Researcher: The target is a DUF5678 domain-containing protein from unclassified Candidatus Altiarchaeales.

Target sequence: METGEILKKDSEWLSENMAKLQESYEGKWIAIVNKKIIAFGKNFGEAFDLAKKKFPNINPLIDYVPKKEALIL

Starting nanobody: QVQLVESGGGLVQAGGSLRLSCAASGFTVRSYNMYWYRQAPGKEREWVAAIVRNTDHTEYADSVKGRFTISRDNAKNTVYLQMNSLKPEDTAVYYCYVNRYFQYWGQGTQVTVSA

Here is the predicted structure of the unmutated complex.
Amino acid sequence: METGEILKKDSEWLSENMAKLQESYEGKWIAIVNKKIIAFGKNFGEAFDLAKKKFPNINPLIDYVPKKEALIL
Amino acid sequence: QVQLVESGGGLVQAGGSLRLSCAASGFTVRSYNMYWYRQAPGKEREWVAAIVRNTDHTEYADSVKGRFTISRDNAKNTVYLQMNSLKPEDTAVYYCYVNRYFQYWGQGTQVTVSA
């Protein structure tokens, strides 16, 4: 499977699972390969550096997991 | 056709400022995390800044915090990097980057900061 196909599938998976990921990772950056979270961090640099340390030849999908809305209505 | 075109690089004296632009086509910049990276000669490409999709949340590498500002103009479909208080160690080729659903690097723009 080509890297572009993996990235597309991981992006779709991330979109489908964002609400669940917010339960564990809100406010954090996550790095994803093959629908698995391989690293996370408080900022982009931390997540990226950890992912590259584990898998130096892979370009993981990295995204920010937004915090849940705290506005009280 | 996804395309990222950087501009605004050049030669500048230490302490000076530059604003880089990344004009995007083929996708809407607001809907994607947008990044700036840089690569100094003989070094690996390093992350500099990010702006989070659908938000105004921004993040910076420690080496540029307080000096650089990433921003986005949705009407122009363009991302900017305002670089202030430039140092010789900021000398690099600066790249705009996106990697959701597809992966694209711009061609890069050279920034050279003289002592």

Modeller: All structures and binding outcomes here are computed predictions, not measurements.

Researcher: Numbering sequentially along each chain, what does F102L do? The binder's Phe102, in CDR3, only grazes target Leu7.

Modeller: Predicted binding is reduced, and the variant has no reliable pose. So faint a contact does not explain the loss, though the ring may support the loop's shape.

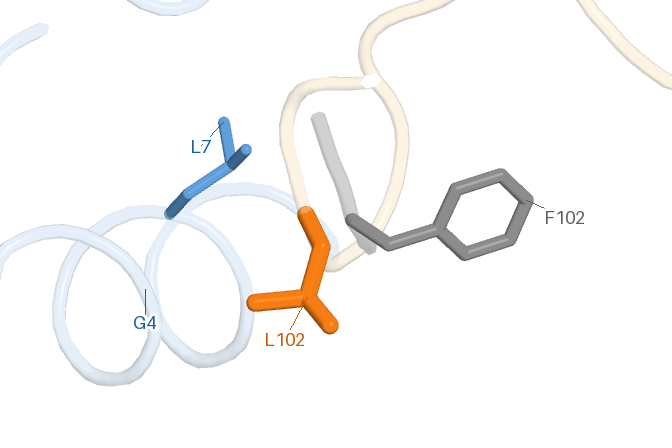
F102L overlaid on the parent's pose, with the old side chain gray, the new one orange, and target Gly4 and Leu7 blue. Only one of the repeated predictions is pictured each time, with dashes for its possible hydrogen bonds; the text follows the consensus of the predictions, so the two can differ.

Researcher: Beside it, Arg100 hydrogen-bonds to target Ser15 and forms a salt bridge with target Asp63. What about R100Y?

Modeller: It is predicted to destabilize the complex greatly, leaving no dependable binding geometry. Tyrosine removes the charge, but the trouble may instead be fitting a bulky, rigid ring here.

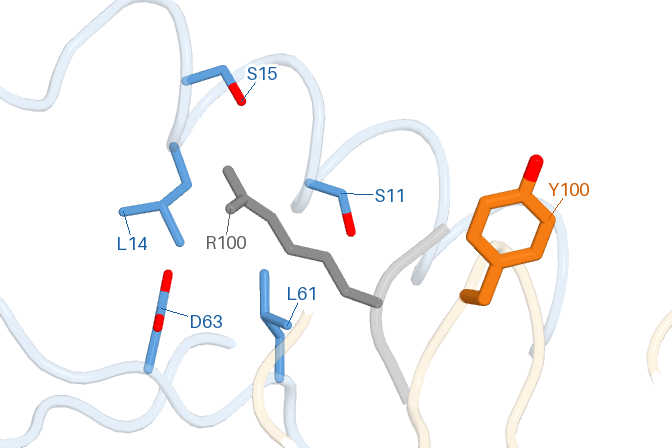
R100Y on the parent's pose, near target Ser15, Leu61 and Asp63.

Researcher: In CDR1, Tyr35 rests against target Trp29 and Phe44. How does Y35R fare?

Modeller: By the model, this variant is far less likely to bind, and its placement is uncertain. Arginine probably brings a charge into a hydrophobic patch where burying it is costly.

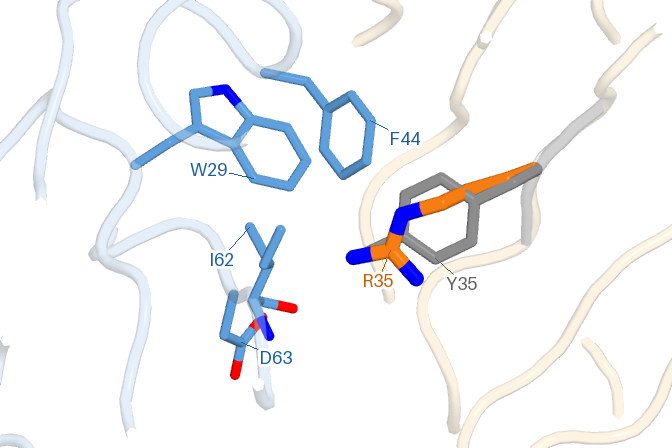
Y35R on the parent's pose, near target Trp29, Phe44 and Ile62.

Researcher: Glu59 in CDR2 touches target Trp29 and Asn43, and hydrogen-bonds to Trp29 and the backbone of target Phe44. What follows from E59L?

Modeller: Predicted affinity is much lower, with no trustworthy pose. Leucine's side chain cannot accept hydrogen bonds, which likely leaves those target groups without a partner.

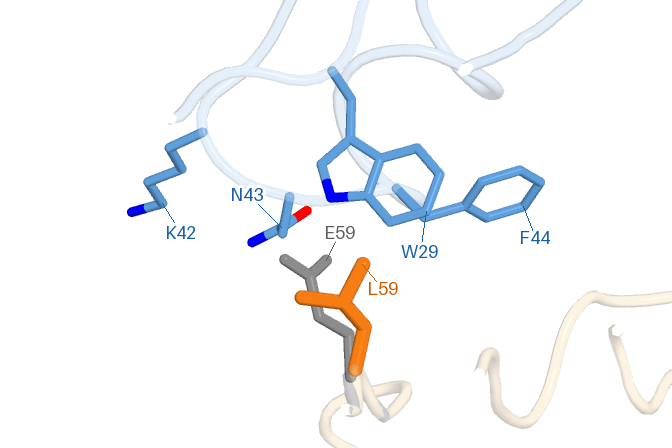
E59L on the parent's pose, beside target Trp29, Asn43 and Phe44.

Researcher: Arg53, also in CDR2, forms a salt bridge with target Asp63. What happens with R53K?

Modeller: Predicted binding is sharply reduced, and no clear arrangement emerges. Lysine keeps the charge, so arginine's reach or its flat, hydrogen-bonding guanidinium group seems to matter.

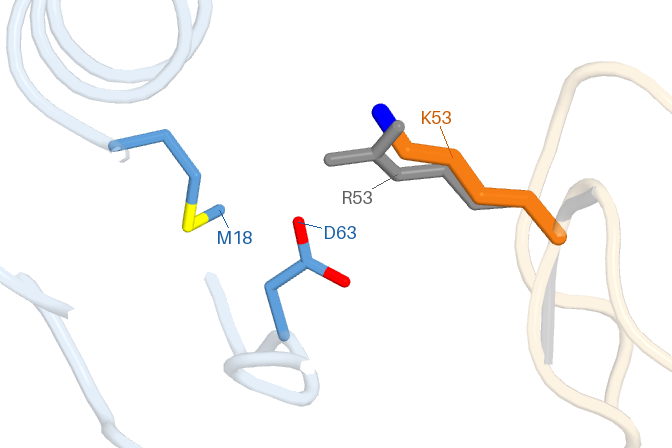
R53K on the parent's pose, with target Met18 and Asp63.

Researcher: And Y35L, replacing the binder tyrosine that lies against target Trp29 and Phe44?

Modeller: The modelled interface improves greatly, and this variant becomes the parent. Leu35 keeps the Phe44 contact. Binder Tyr97 now meets target Phe44 and Phe48, and binder Asn99 reaches Phe44, while binder Glu59 leaves target Asn43. A smaller, nonpolar side chain may let CDR3 settle onto the aromatic patch without the charge arginine brings.

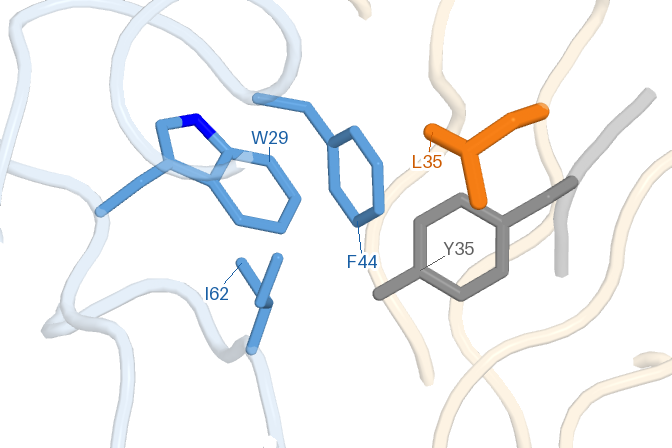
Y35L with target Trp29, Phe44 and Ile62.

Researcher: Val52 in CDR2 sits against target Trp29 and Tyr64. What does V52L give?

Modeller: Much lower predicted affinity, without a reliable pose. Both residues are hydrophobic, so the space by these rings probably suits short, beta-branched valine better than the longer leucine.

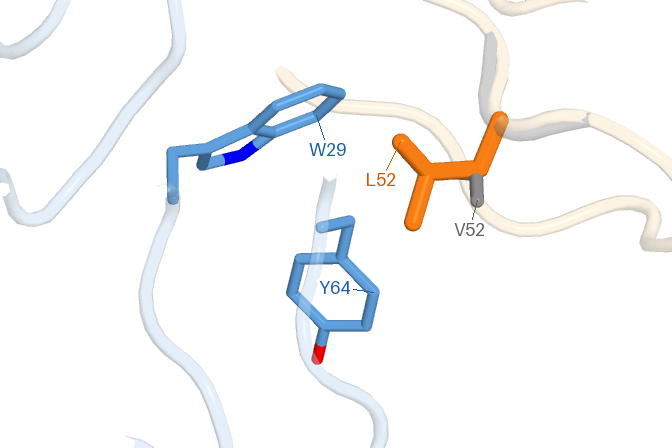
V52L on the parent's pose, beside target Trp29 and Tyr64.

Researcher: In this parent, binder Glu59 touches and hydrogen-bonds to target Trp29. What about E59R?

Modeller: The substitution is predicted to destabilize the complex severely, and its contacts are uncertain. Like leucine, arginine cannot accept a hydrogen bond from the tryptophan's ring NH, suggesting that this position needs an acceptor.

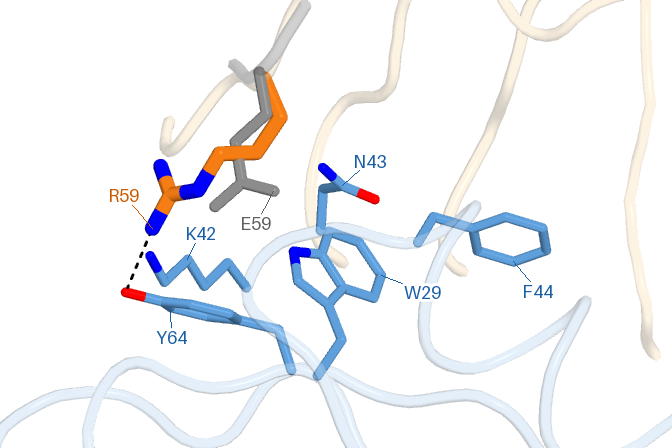
E59R among target Trp29, Asn43, Phe44 and Tyr64.

Researcher: Binder Arg100 now just leans on target Leu61, without its earlier polar contacts. How does R100A compare?

Modeller: Predicted binding is improved, and R100A is carried forward with Y35L. Ala100 brushes target Leu7 and Leu61, and binder Tyr101 shifts its packing from target Ser11 to Leu7. Taken with R100Y, this suggests that small size helps here and charge is dispensable, although those variants have different parents.

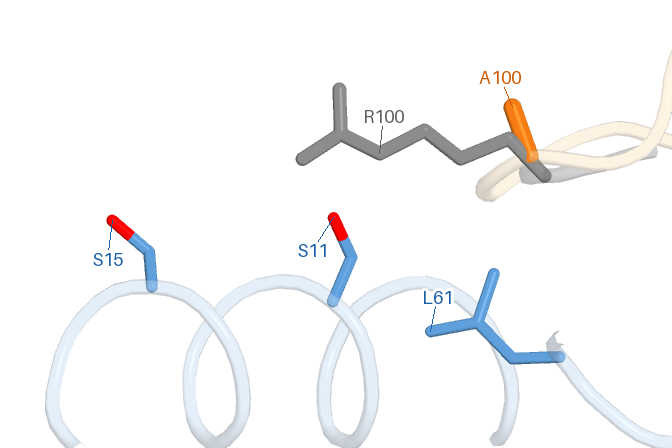
R100A with target Ser11, Ser15 and Leu61.

Researcher: His57 in CDR2 lies against target Tyr64. What does H57I change?

Modeller: Predicted binding is essentially unchanged, so the parent keeps histidine. Ile57 only skims Tyr64, while binder Tyr37 gains contact with target Phe48. These shifts may offset each other.

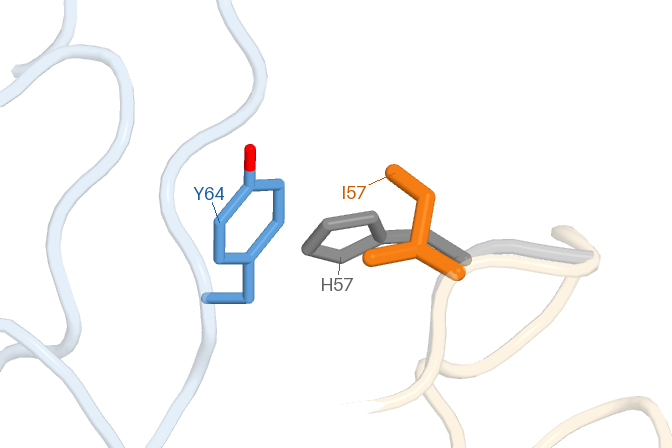
H57I beside target Tyr64.

Researcher: Thr55, in the same loop, has no persistent target contact. And T55S?

Modeller: Predicted affinity is about the same, and Thr55 stays. Serine makes no lasting contact either, so the missing methyl group probably matters little.

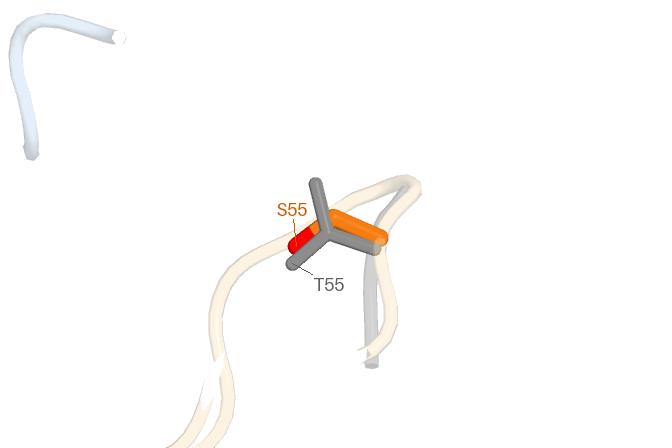
T55S, with no target residue close enough to draw.

Researcher: Tyr97 in CDR3 meets target Phe44 and Phe48. What comes of Y97W?

Modeller: The modelled interface deteriorates. Trp97 touches both rings, and binder Glu59 regains target Asn43, so the contacts do not explain the decline. The larger ring system may fit less comfortably.

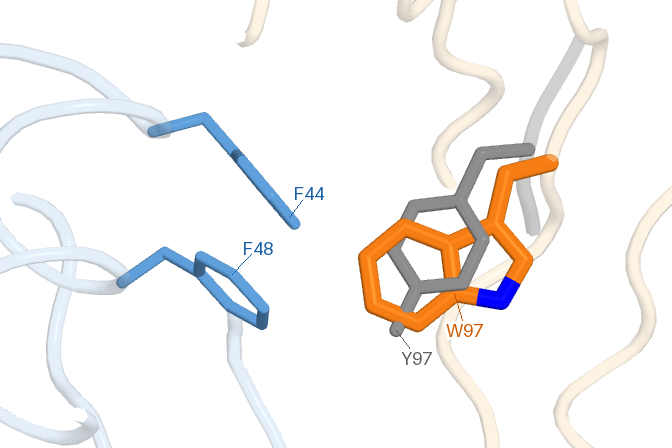
Y97W with target Phe44 and Phe48.

Researcher: What about R53M, at the binder arginine that pairs with target Asp63?

Modeller: The model makes this variant far less likely to bind and cannot place it reliably. Methionine is long but cannot form a salt bridge. Together with R53K, this points to a need for arginine's particular charged group.

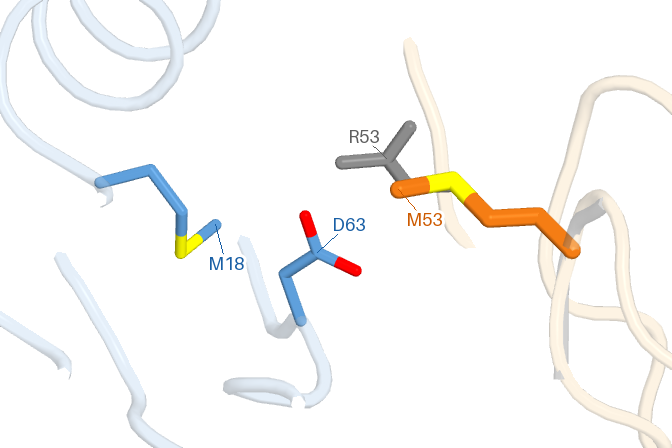
R53M on the parent's pose, near target Met18 and Asp63.

Researcher: Gln103 in CDR3 touches target Leu7 and hydrogen-bonds to the backbone of target Pro60. How does Q103V do?

Modeller: Predicted affinity is lower. Valine gives up those interactions and rests against target Asn59. Its shorter, nonpolar side chain may cover this site less well in this parent.

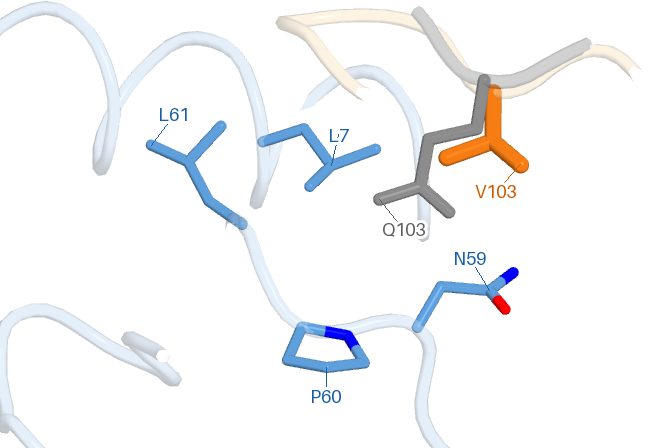
Q103V with target Leu7, Asn59 and Pro60.

Researcher: Tyr32 in CDR1 makes no sustained contact with the target. What does Y32L do?

Modeller: It is predicted to stabilize the complex, and joins Y35L and R100A in the parent. Leu32 has no regular target contact either. Binder Gln103 gains a hydrogen bond to the backbone of target Asn59, while binder Tyr101 loses contact with target Leu7 and Lys8. The benefit is presumably indirect, perhaps through the way the loops sit.

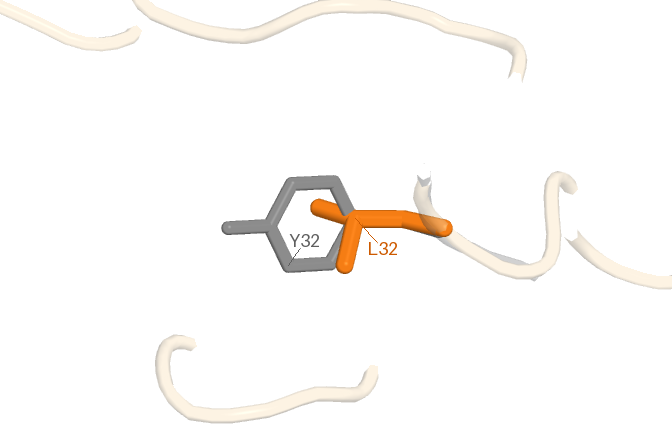
Y32L, with no target residue within drawing range.

Researcher: Next to it, Asn33 touches target Trp29 and hydrogen-bonds to target Asp63. What about N33K?

Modeller: Predicted binding is greatly reduced. Yet Lys33 touches target Trp29, Phe44 and Asp63, forms a salt bridge with Asp63, and hydrogen-bonds to the backbone of target Ile62. These contacts do not account for the loss. Burying a long, charged side chain may cost more than they repay.

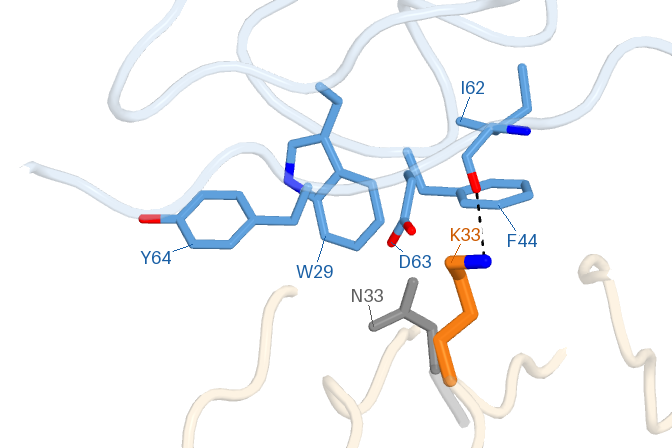
N33K among target Trp29, Phe44, Ile62 and Asp63.

Researcher: Binder Gln103 now touches target Leu7 and Asn59, and hydrogen-bonds to the backbones of target Asn59 and Pro60. What does Q103V do in this parent?

Modeller: Predicted binding is roughly unchanged, and glutamine stays. Valine loses the hydrogen bonds but touches both Leu7 and Asn59, and binder Tyr97 picks up target Phe48. Keeping Leu7 and adding aromatic packing may provide compensation that the earlier Q103V variant lacks.

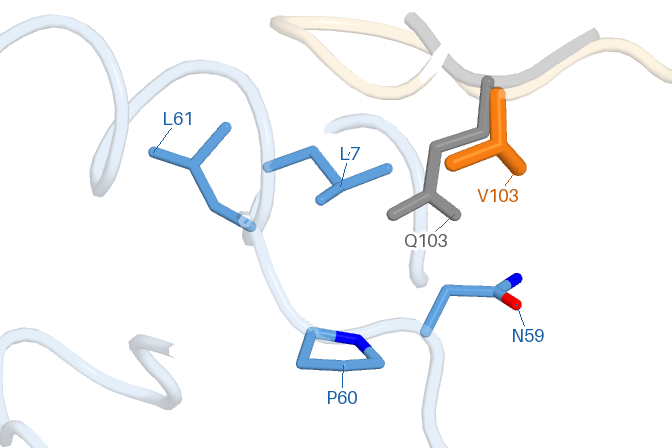
Q103V beside target Leu7, Asn59, Pro60 and Leu61.

Researcher: The parent's Tyr97 lies against target Phe44. What happens with Y97V?

Modeller: The modelled interface deteriorates badly. Val97 has no lasting target contact, and binder Gln103 loses its hydrogen bonds to the backbones of target Asn59 and Pro60. Valine seems too short to brace CDR3 against the target, whereas tryptophan may be too large.

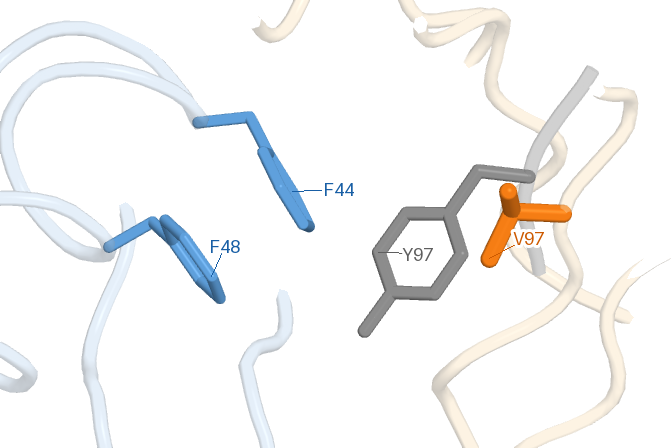
Y97V with target Phe44 and Phe48.

Researcher: And F102Y, where the binder's phenylalanine lightly brushes target Leu7?

Modeller: Predicted affinity is far lower. Tyr102 makes no consistent target contact, and binder Gln103 loses its bond to the backbone of target Asn59. Since leucine is also disfavored, a plain phenyl ring may help position CDR3.

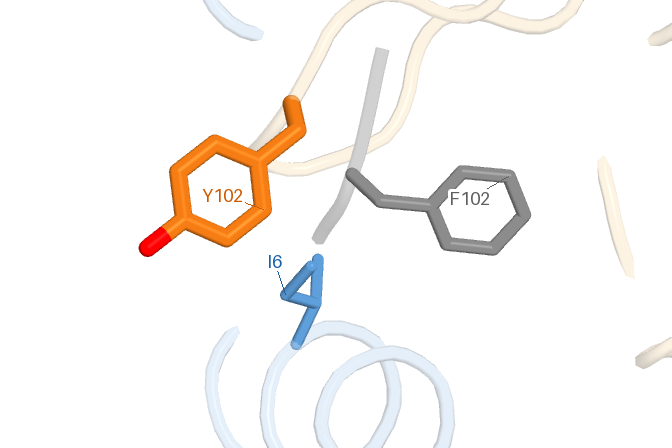
F102Y near target Ile6, with the parent laid onto the variant's pose.

Researcher: Which design comes out best overall?

Modeller: The one combining Y32L, Y35L and R100A. Its predicted binding is far better than the starting nanobody's, and its interface is modelled with confidence.

Final sequence: QVQLVESGGGLVQAGGSLRLSCAASGFTVRSLNMLWYRQAPGKEREWVAAIVRNTDHTEYADSVKGRFTISRDNAKNTVYLQMNSLKPEDTAVYYCYVNAYFQYWGQGTQVTVSA

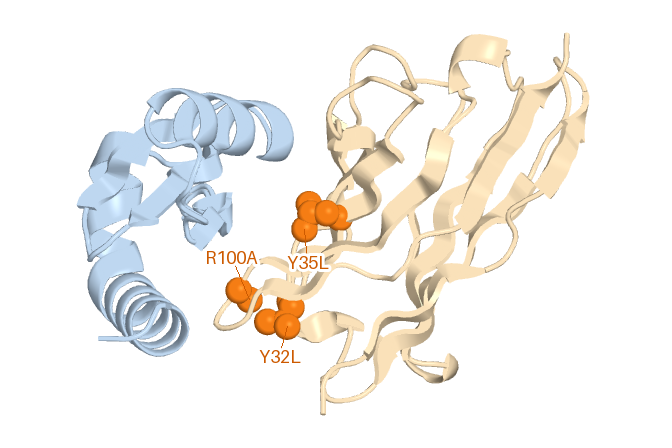
The whole final complex, with the target pale blue, the binder pale orange, and the Y32L, Y35L and R100A side chains as orange spheres.

Researcher: What does this target want from a binder?

Modeller: The predictions favor closely sized hydrophobic side chains over its aromatic residues. Binder Leu35, Tyr97 and the framework's Tyr37 and Trp47 gather around target Phe44, while binder Ala50, Val52 and His57 cover target Trp29 and Tyr64. Among the residues compared, leucine suits position 35, valine 52 and tyrosine 97.

They also favor specific polar partners: binder Arg53 and Asn33 for target Asp63, and binder Glu59 as an acceptor for target Trp29. Binder Asn99 and Gln103 bond to the target backbone around Pro60, though valine can stand in at 103 in one parent. At the binder's periphery, the preferences are a small residue at 100, leucine at 32 and phenylalanine at 102, while T55S and H57I are tolerated.

In the binder, the predictions argue against positive charge at 33, 35 or 59, extra bulk at 52 or 97, a short side chain at 97, tyrosine at 100, and replacing Arg53, Glu59 or Phe102. Even a conservative substitution, or one that adds contacts, can sharply lower predicted affinity.